# Designing a minibinder for a bacterial JAB domain-containing protein

The target is a JAB domain-containing protein from bacteria.

Target sequence: MNFRIDSDGLLKISEKALSVLQQYRQVGSRDKEAGGVLLGRYIQSSRDIVVDLVTHPMKHDIRKRYFFKKCREDHQNIVQTLWEESDGTCNYLGEWHSHPETFPSPSSHDIKEWKKVIEHTICDSDKLFFIIVGTKSIDVWVGCRTSLEIKKMIRC

Starting binder sequence: MSRMEEVERAVERLVEENIEEARRSPEARRRVWREIKRLAEEYGVDAREVWRSMLEKFEYVLPPRVY

A model of the two together, with the target as the first chain:
Amino acid sequence: MNFRIDSDGLLKISEKALSVLQQYRQVGSRDKEAGGVLLGRYIQSSRDIVVDLVTHPMKHDIRKRYFFKKCREDHQNIVQTLWEESDGTCNYLGEWHSHPETFPSPSSHDIKEWKKVIEHTICDSDKLFFIIVGTKSIDVWVGCRTSLEIKKMIRC
Amino acid sequence: MSRMEEVERAVERLVEENIEEARRSPEARRRVWREIKRLAEEYGVDAREVWRSMLEKFEYVLPPRVY
Repeated sequence: MNFRIDSDGLLKISEKALSVLQQYRQVGSRDKEAGGVLLGRYIQSSRDIVVDLVTHPMKHDIRKRYFFKKCREDHQNIVQTLWEESDGTCNYLGEWHSHPETFPSPSSHDIKEWKKVIEHTICDSDKLFFIIVGTKSIDVWVGCRTSLEIKKMIRC
Repeated sequence: MSRMEEVERAVERLVEENIEEARRSPEARRRVWREIKRLAEEYGVDAREVWRSMLEKFEYVLPPRVY
């Protein structure tokens, strides 16, 4: 599943990452919101970025029908371990969460939290990616860290 | 001085000597991490334990930090 970053590059969601995202669609009326972080690679020969995997909801995460808050330490431990094991090639790329709607848009709360992530995350990229998993959709937004602008990406 | 204290000082020196380049360059961060692993192996200690004991001082200079 691919999304256009700009004229020069694609965000590519791997089958492994996609499988986890699809597992957490809120198709049941009592399904709780899920979320996690995105992990993957910057491709050396292009401007392409690959989401190799995503973290699952973890034990200390707060999950409700319309609310998800990650336990930062638990997800940080995964990010840090994979960065160490990959000798710095597996990186933090952004975050994902689910919505119970068919084709959701980010709420004002989502936008505020994404701006905090953009401002406070320490990583190598000017761009962070945010995935919303609806019951029949997966859509991606890109945040620019210098401008604080957030744009919906075009699937291609 | 204990083996842990000796390797911690060696890692501290390594990071301080490379910190400005490490802040600007992913390649430098990866190189510094590899050198930390080499030093830890030389002293017979776990590189992750040494590095994690240093995080208060160097707060995520090498790995990404999730908000």

All structures and binding changes described here are a computational model's predictions, not experimental observations.

## 1. Pro63Gly

Would swapping the binder's Pro63 for glycine make it better?

Result: Probably, yes; predicted binding improves. Pro63, in the binder's C-terminal loop, rests against target Gln80 and Trp83, whereas glycine only grazes Trp83. Next door, binder Pro64 gains a contact with target Cys123. Removing the rigid proline ring may let the loop settle more comfortably beside the target helix. This candidate becomes the baseline, the design on which further swaps are made.

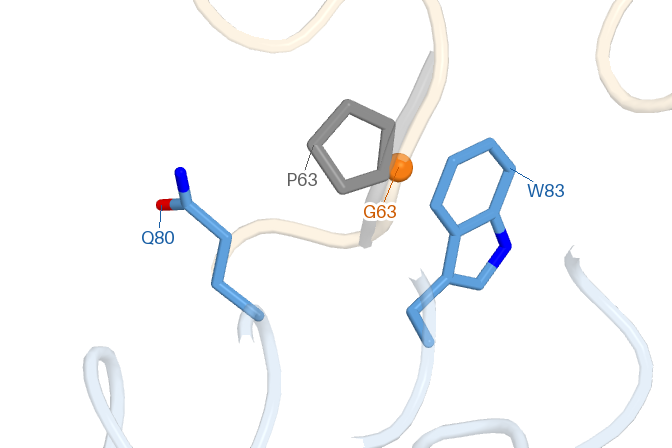
Pro63Gly beside target Gln80 and Trp83, with the old side chain in gray, the new one in orange and target residues in blue. Here and below, any dashes link polar atoms that lie close in one sampled model; only those that persist from model to model count as bonds in the text.

## 2. Val66Ile

How would you characterise the binding outcome of Val66Ile?

Result: Predicted binding is impaired. Binder Val66, near the loop's end, nestles among target Lys70, Arg72, Gln76, Val79 and Tyr92. Isoleucine keeps these partners and adds His75, but binder Tyr60 loses target Gln76, and binder Pro64 loses target Cys123. In this version of the loop, the extra bulk seems to fit at its neighbours' expense. The baseline stays.

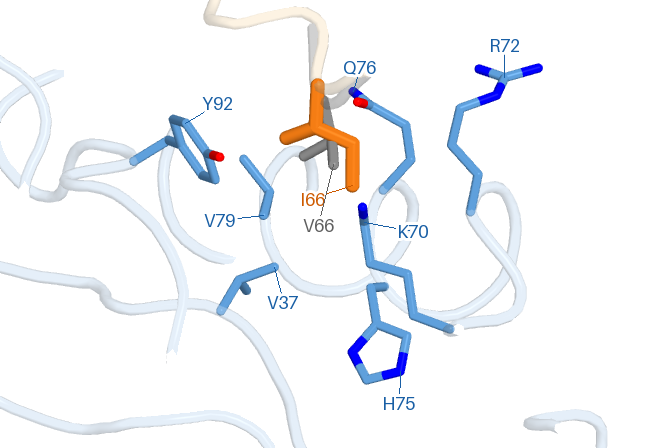
Val66Ile among target Lys70, Arg72, His75, Gln76, Val79 and Tyr92.

## 3. Tyr60Gly and Val66Ile

What do Tyr60Gly and Val66Ile together do to the strength of the complex?

Result: They are predicted to strengthen it. Binder Tyr60 lies against target Gln76, while its replacement merely brushes target Ile122. Binder Ile66 again reaches target His75 and now adds a backbone hydrogen bond to Arg72. Elsewhere on the binder, Glu59 forms a salt bridge with target Arg72, Leu55 meets target Gln80, and Arg29 meets target Trp83.

Only Tyr60Gly separates this candidate from the previous one, so it makes the difference, perhaps by giving the loop room to rearrange. Both swaps enter the baseline.

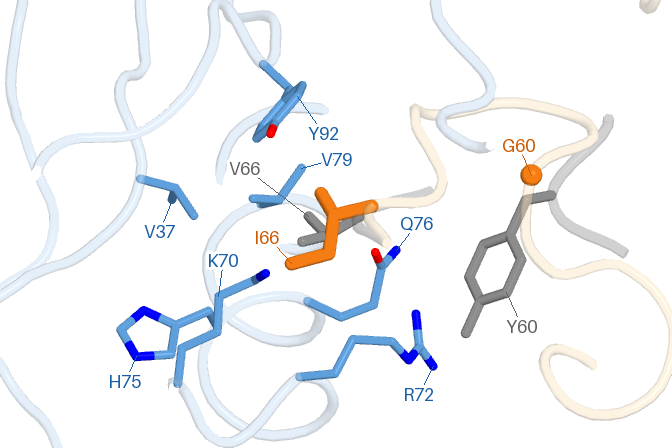
Val66Ile and Tyr60Gly, with target Arg72, His75, Gln76 and Tyr92.

## 4. Leu55Phe and Ile66Val

In short, what is the expected effect of Leu55Phe with Ile66Val?

Result: They are expected to have little effect on binding. In the binder's third helix, phenylalanine leans on target Gln80 just as leucine does. Binder Val66 gives up packing against target Arg72 and His75 but retains the backbone hydrogen bonds to Arg72 and Gln76. Isoleucine's extra reach thus looks dispensable, unless the two swaps offset each other. Neither is kept.

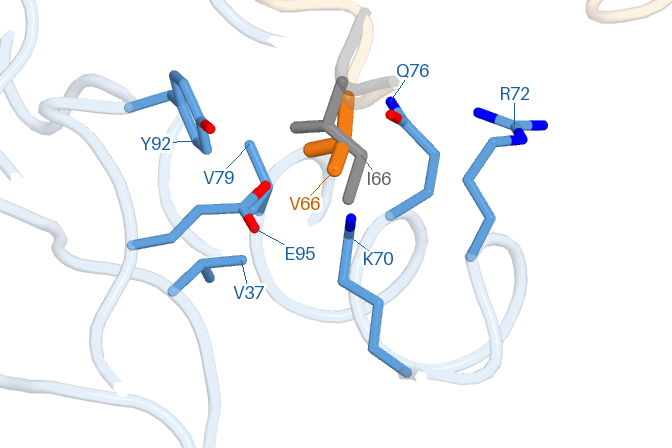
Ile66Val among target Lys70, Arg72, Gln76, Val79 and Tyr92.

## 5. Trp33Glu and Pro64Glu

Would Trp33Glu with Pro64Glu hurt the binder's grip?

Result: Yes, predicted binding is much weaker. In the baseline, Trp33 of the binder's second helix lies against target Trp83 and Glu84 and hydrogen-bonds to the Glu84 backbone. Binder Pro64 sits on target Val79, Trp83 and Tyr92. The candidate cannot be placed reliably on the target. Charged carboxylates probably suit this largely hydrophobic surface poorly, though either swap could be responsible. The baseline stays.

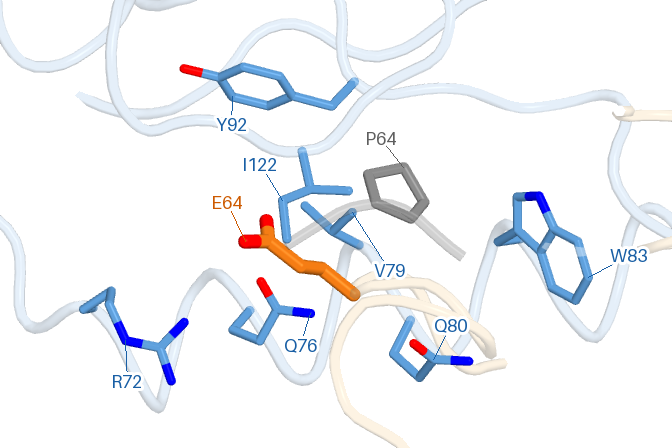
Pro64Glu laid onto the baseline's pose, near target Gln76, Val79, Trp83 and Tyr92.

## 6. Leu55Ile

How does Leu55Ile stack up against the baseline?

Result: Roughly level in predicted binding. Isoleucine preserves leucine's contact with target Gln80, although binder Glu59 slips off target Gln76. Leucine, isoleucine and phenylalanine all reach Gln80, suggesting that this helix position tolerates several hydrophobic shapes. The baseline keeps Leu55.

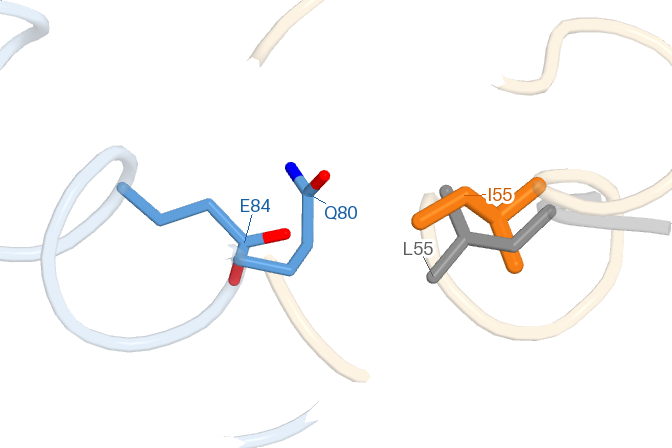
Leu55Ile beside target Gln80 and Glu84.

## 7. Glu59Arg and Pro64Ala

Would Glu59Arg with Pro64Ala make the binder better?

Result: Probably not; the prediction looks far worse. No dependable bound arrangement emerges, so any explanation rests on the old contacts. Binder Glu59 pairs with target Arg72, and arginine would turn that attraction into repulsion. Alanine at binder position 64 would loosen the backbone and offer less surface to target Val79, Trp83 and Tyr92. The two effects cannot be separated, and both swaps are dropped.

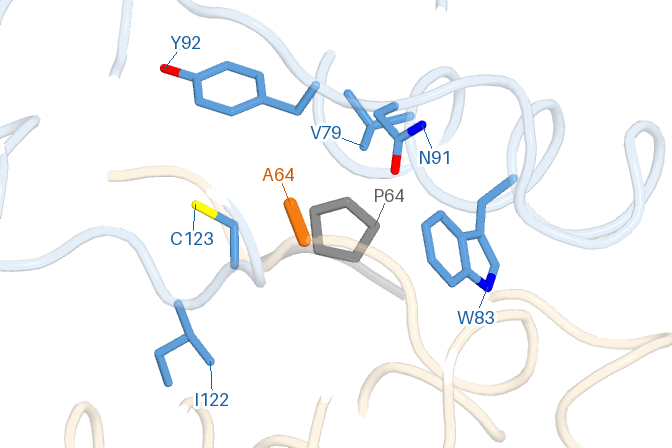
Pro64Ala near target Val79, Trp83, Tyr92 and Ile122.

## 8. Arg29Gln and Glu41Arg

How would you describe the binding outcome of Arg29Gln with Glu41Arg?

Result: Predicted binding is improved. Both positions lie in the binder's second helix. Gln29 keeps arginine's contact with target Trp83 but loses the salt bridge to target Asp124. Position 41 has no lasting contact with the target before or after. The contacts do not explain the gain, and neither swap can be credited alone, but that salt bridge appears expendable. Both join the baseline.

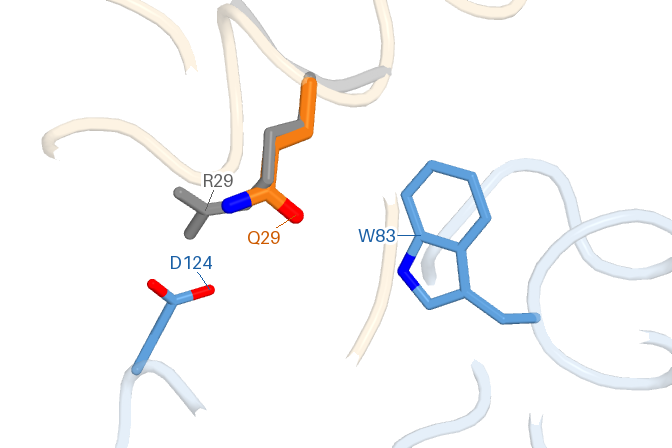
Arg29Gln beside target Trp83 and Asp124.

## 9. Trp51Glu and Arg65Asp

What do Trp51Glu and Arg65Asp do to the strength of the complex?

Result: They are predicted to weaken it greatly. Binder Arg65 sits near the like-charged target Arg72; aspartate makes a salt bridge there and keeps the backbone hydrogen bond with target Ile122. However, the whole binder shifts. Its Trp51 only skims target Gln80 and Glu84, but Glu51 lands on Ile122, while binder Pro26, Gln29 and Arg30 lose target Asp124, Trp83 and Asp87, respectively.

Tryptophan may help support the binder's own shape. Whatever the cause, a new charge pair does not guarantee a better interface. The baseline stays.

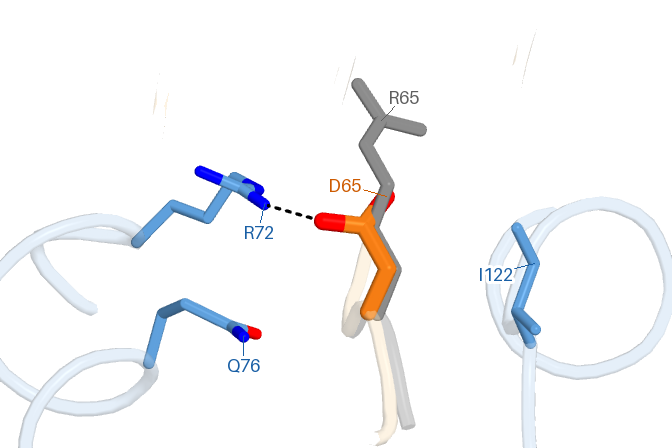
Arg65Asp with target Arg72, Gln76 and Ile122.

## 10. Gly63Leu

Briefly, what effect is Gly63Leu expected to have?

Result: It is expected to diminish binding sharply. Binder Gly63 hardly contacts target Trp83, yet leucine alone leaves the binder without a credible placement. Glycine also outperforms proline here, so the loop probably needs its small size or its access to unusual backbone angles. A residue can matter while touching very little. Gly63 stays.

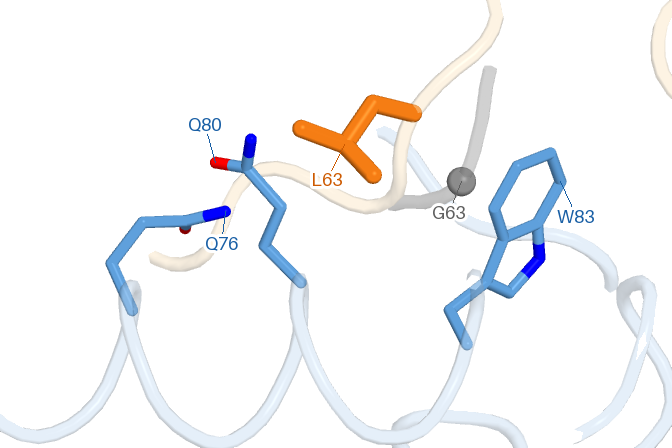
Gly63Leu beside target Gln76, Gln80 and Trp83.

## 11. Gly63Leu and Arg65Met

Would Gly63Leu with Arg65Met hurt the binder's hold on the target?

Result: Yes, modelled binding falls steeply. Methionine would remove binder Arg65's positive charge near target Arg72 and could still lie against target Ile122, but the complex is too uncertain to show this. Gly63Leu is enough for a large loss, so methionine's own effect is unknown, beyond offering no rescue. Neither swap is kept.

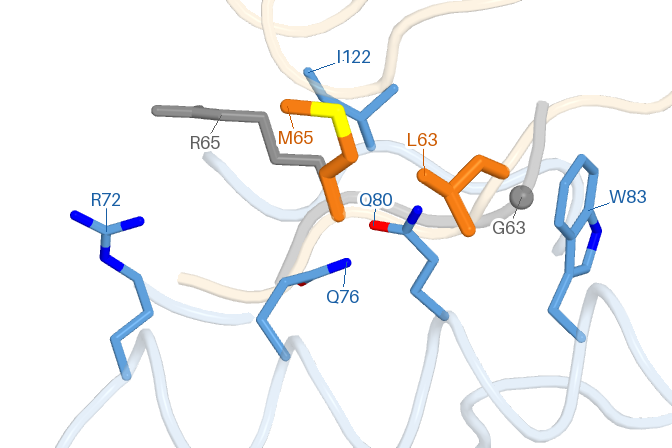
Arg65Met and Gly63Leu, with target Arg72, Gln80, Trp83 and Ile122.

## 12. Glu59Arg and Gly63Leu

Where does a candidate with Glu59Arg and Gly63Leu stand against the baseline?

Result: Far behind it in predicted binding. Again there is no trustworthy bound structure. Leucine presumably disturbs the loop beside target Trp83, and arginine would forfeit binder Glu59's salt bridge to target Arg72. As in candidate 7, a companion swap hides the cost of Glu59Arg itself. The baseline stays.

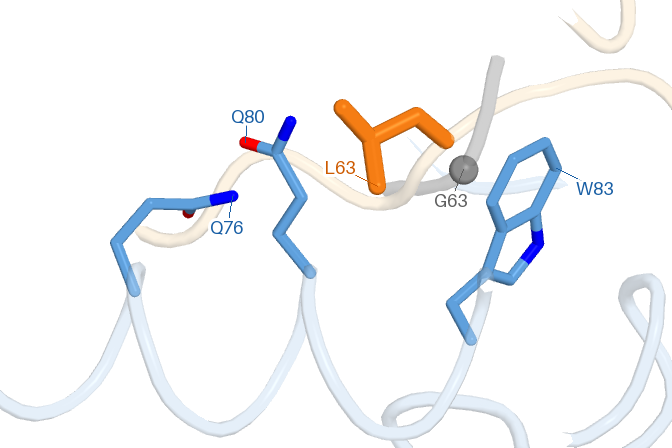
Gly63Leu near target Gln76, Gln80 and Trp83.

## 13. Gln29Asn and Tyr67His

Would Gln29Asn with Tyr67His make the binder better?

Result: Probably not; computed binding looks far worse. Binder Asn29 still touches target Trp83. At the binder's tip, His67 keeps tyrosine's contacts with target Lys116, Val117 and His120, and its backbone hydrogen bond to Lys70. The losses appear elsewhere: binder Glu59 leaves target Gln76, and binder Leu62 loses its backbone hydrogen bond to target Gln80.

The smaller side chains may reach the same partners less snugly, but the contacts only partly explain so large a drop. Both swaps are discarded.

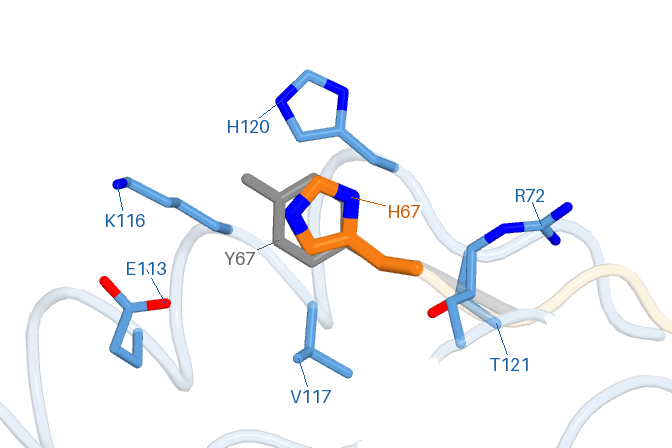
Tyr67His among target Glu113, Lys116, Val117 and His120.

## 14. Pro64Asp and Arg65Ser

How would you characterise binding after Pro64Asp and Arg65Ser?

Result: It is predicted to be severely impaired. The binder finds no convincing position. Aspartate would bring charge to the patch of target Val79, Trp83 and Tyr92 that proline covers, and serine offers less than arginine for packing against target Ile122. Glutamate, alanine and aspartate at binder position 64 all accompany large losses, which suggests that the proline ring matters, although none is tested alone. The baseline stays.

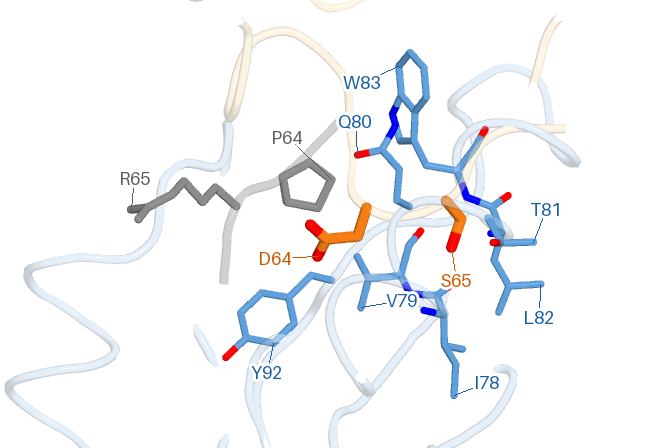
Arg65Ser and Pro64Asp laid onto the baseline's pose, with target Val79, Gln80, Trp83 and Tyr92.

## 15. Arg30Asp and Ile66Leu

What happens to the strength of the complex with Arg30Asp and Ile66Leu?

Result: Its predicted strength drops greatly. Binder Arg30, in the second helix, lies against target Asp87 and Gly88. Asp30 instead pairs with target Arg72 as the binder shifts, and binder Gln29 and Trp33 both leave target Trp83. Binder Leu66 trades target Lys70 for Val37 and loses the backbone hydrogen bond to Arg72.

Repulsion from target Asp87 could drive the move, though leucine's different branching may contribute. Neither swap is kept.

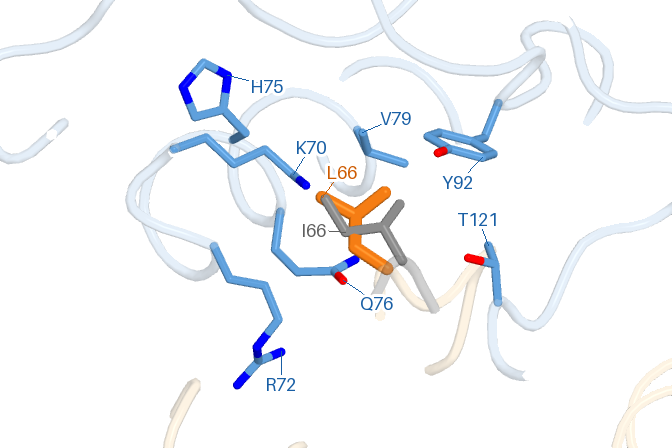
Ile66Leu among target Lys70, Arg72, His75, Gln76, Val79 and Tyr92.

## 16. Gly63Trp and Arg65Asn

What is the expected effect of Gly63Trp with Arg65Asn?

Result: They are expected to diminish binding greatly. The bound arrangement is too uncertain to read. Tryptophan probably crowds or constrains the binder's loop near target Trp83, in keeping with the leucine result. Asparagine would remove the like charge near target Arg72, but its contribution cannot be isolated. The baseline stays.

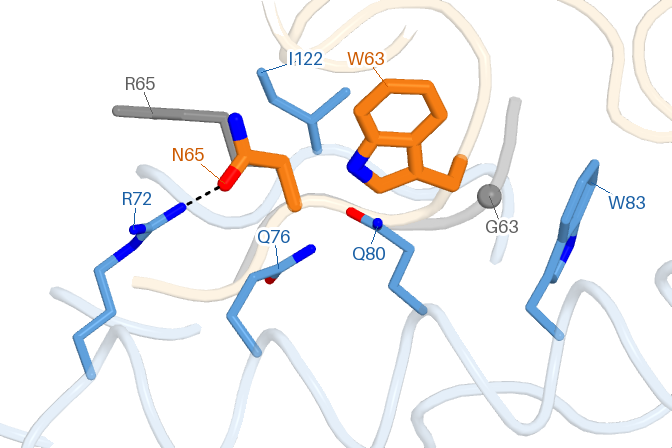
Arg65Asn and Gly63Trp, with target Arg72, Gln80, Trp83 and Ile122.

## 17. Leu62Tyr

Would Leu62Tyr hurt the binder's grip?

Result: Yes, it is predicted to weaken binding substantially. Tyrosine keeps leucine's packing against target Trp83 and its backbone hydrogen bond to Gln80. Binder Trp33 even gains a contact with target Asp87, and binder Trp51 a hydrogen bond to target Glu84. But binder Glu59 loses both its salt bridge to target Arg72 and its contact with Gln76. The larger ring may displace that stretch of loop, costing more than the new contacts repay. Leu62 stays.

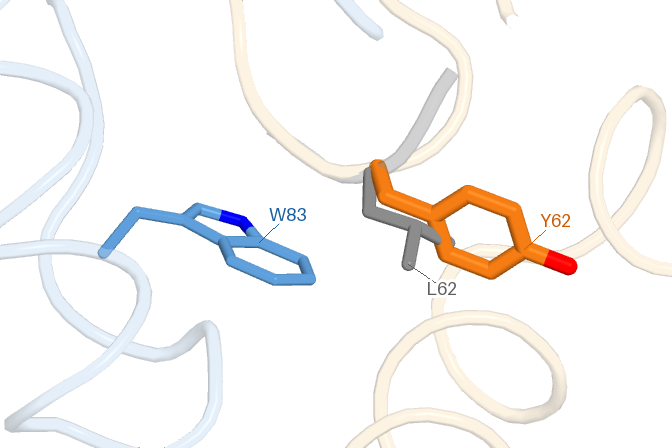
Leu62Tyr beside target Trp83.

## 18. Arg30Tyr and Leu62Glu

How does Arg30Tyr with Leu62Glu compare with the baseline?

Result: Far behind it in modelled binding. No reliable complex emerges. Tyrosine would remove binder Arg30's positive charge beside target Asp87 and Gly88, while glutamate would put a charge where leucine covers target Trp83. Either mismatch could explain the loss, and neither swap is kept.

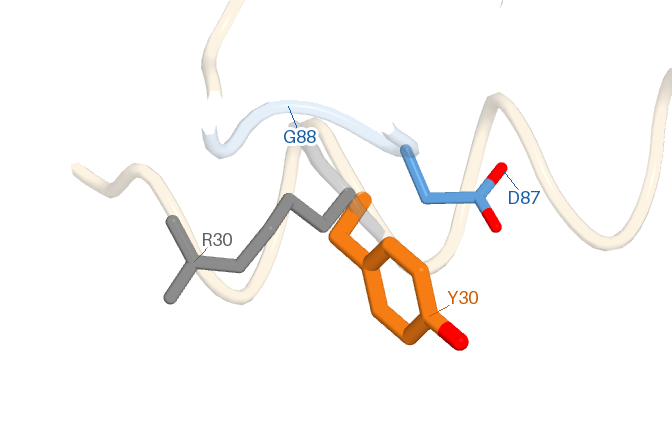
Arg30Tyr laid onto the baseline's pose, beside target Asp87 and Gly88.

## What this target wants from a binder

The best design is candidate 8, which carries Arg29Gln, Glu41Arg, Tyr60Gly, Pro63Gly and Val66Ile. It is predicted to bind far better than the starting design, and its interface is modelled with confidence.

Final binder sequence: MSRMEEVERAVERLVEENIEEARRSPEAQRRVWREIKRLAREYGVDAREVWRSMLEKFEGVLGPRIY

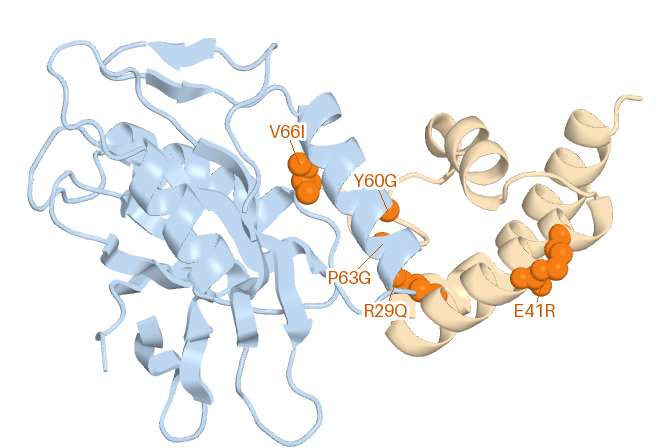
The whole final complex, with the target in pale blue, the binder in pale orange and side chains that differ from the start as orange spheres.

The predictions favor hydrophobic cover for target Val79, Trp83 and Tyr92, supplied by binder Trp33, Leu62, Pro64 and isoleucine or perhaps valine at 66. Binder Tyr67 extends the interface to target Lys116, Val117 and His120, while the loop's backbone hydrogen-bonds to target Lys70, Arg72, Gln76, Gln80 and Ile122. Glycines at binder positions 60 and 63 appear to let the loop adopt this fit, and position 55 accepts several hydrophobic side chains.

Around that core, the favored design matches charges: binder Glu59 with target Arg72, binder Arg30 and Lys37 with target Asp87, and binder Arg48 with target Glu85. Neutral glutamine suffices at binder position 29.

Single swaps argue most clearly against bulk at binder position 63 and tyrosine at 62. Paired swaps caution, less directly, against replacing Pro64, shrinking Gln29 and Tyr67 together, or placing acidic side chains at 30, 33, 51 or 62. Overall, the predictions favor preserving the loop's fit and the packing around target Trp83 over gaining a salt bridge at their expense.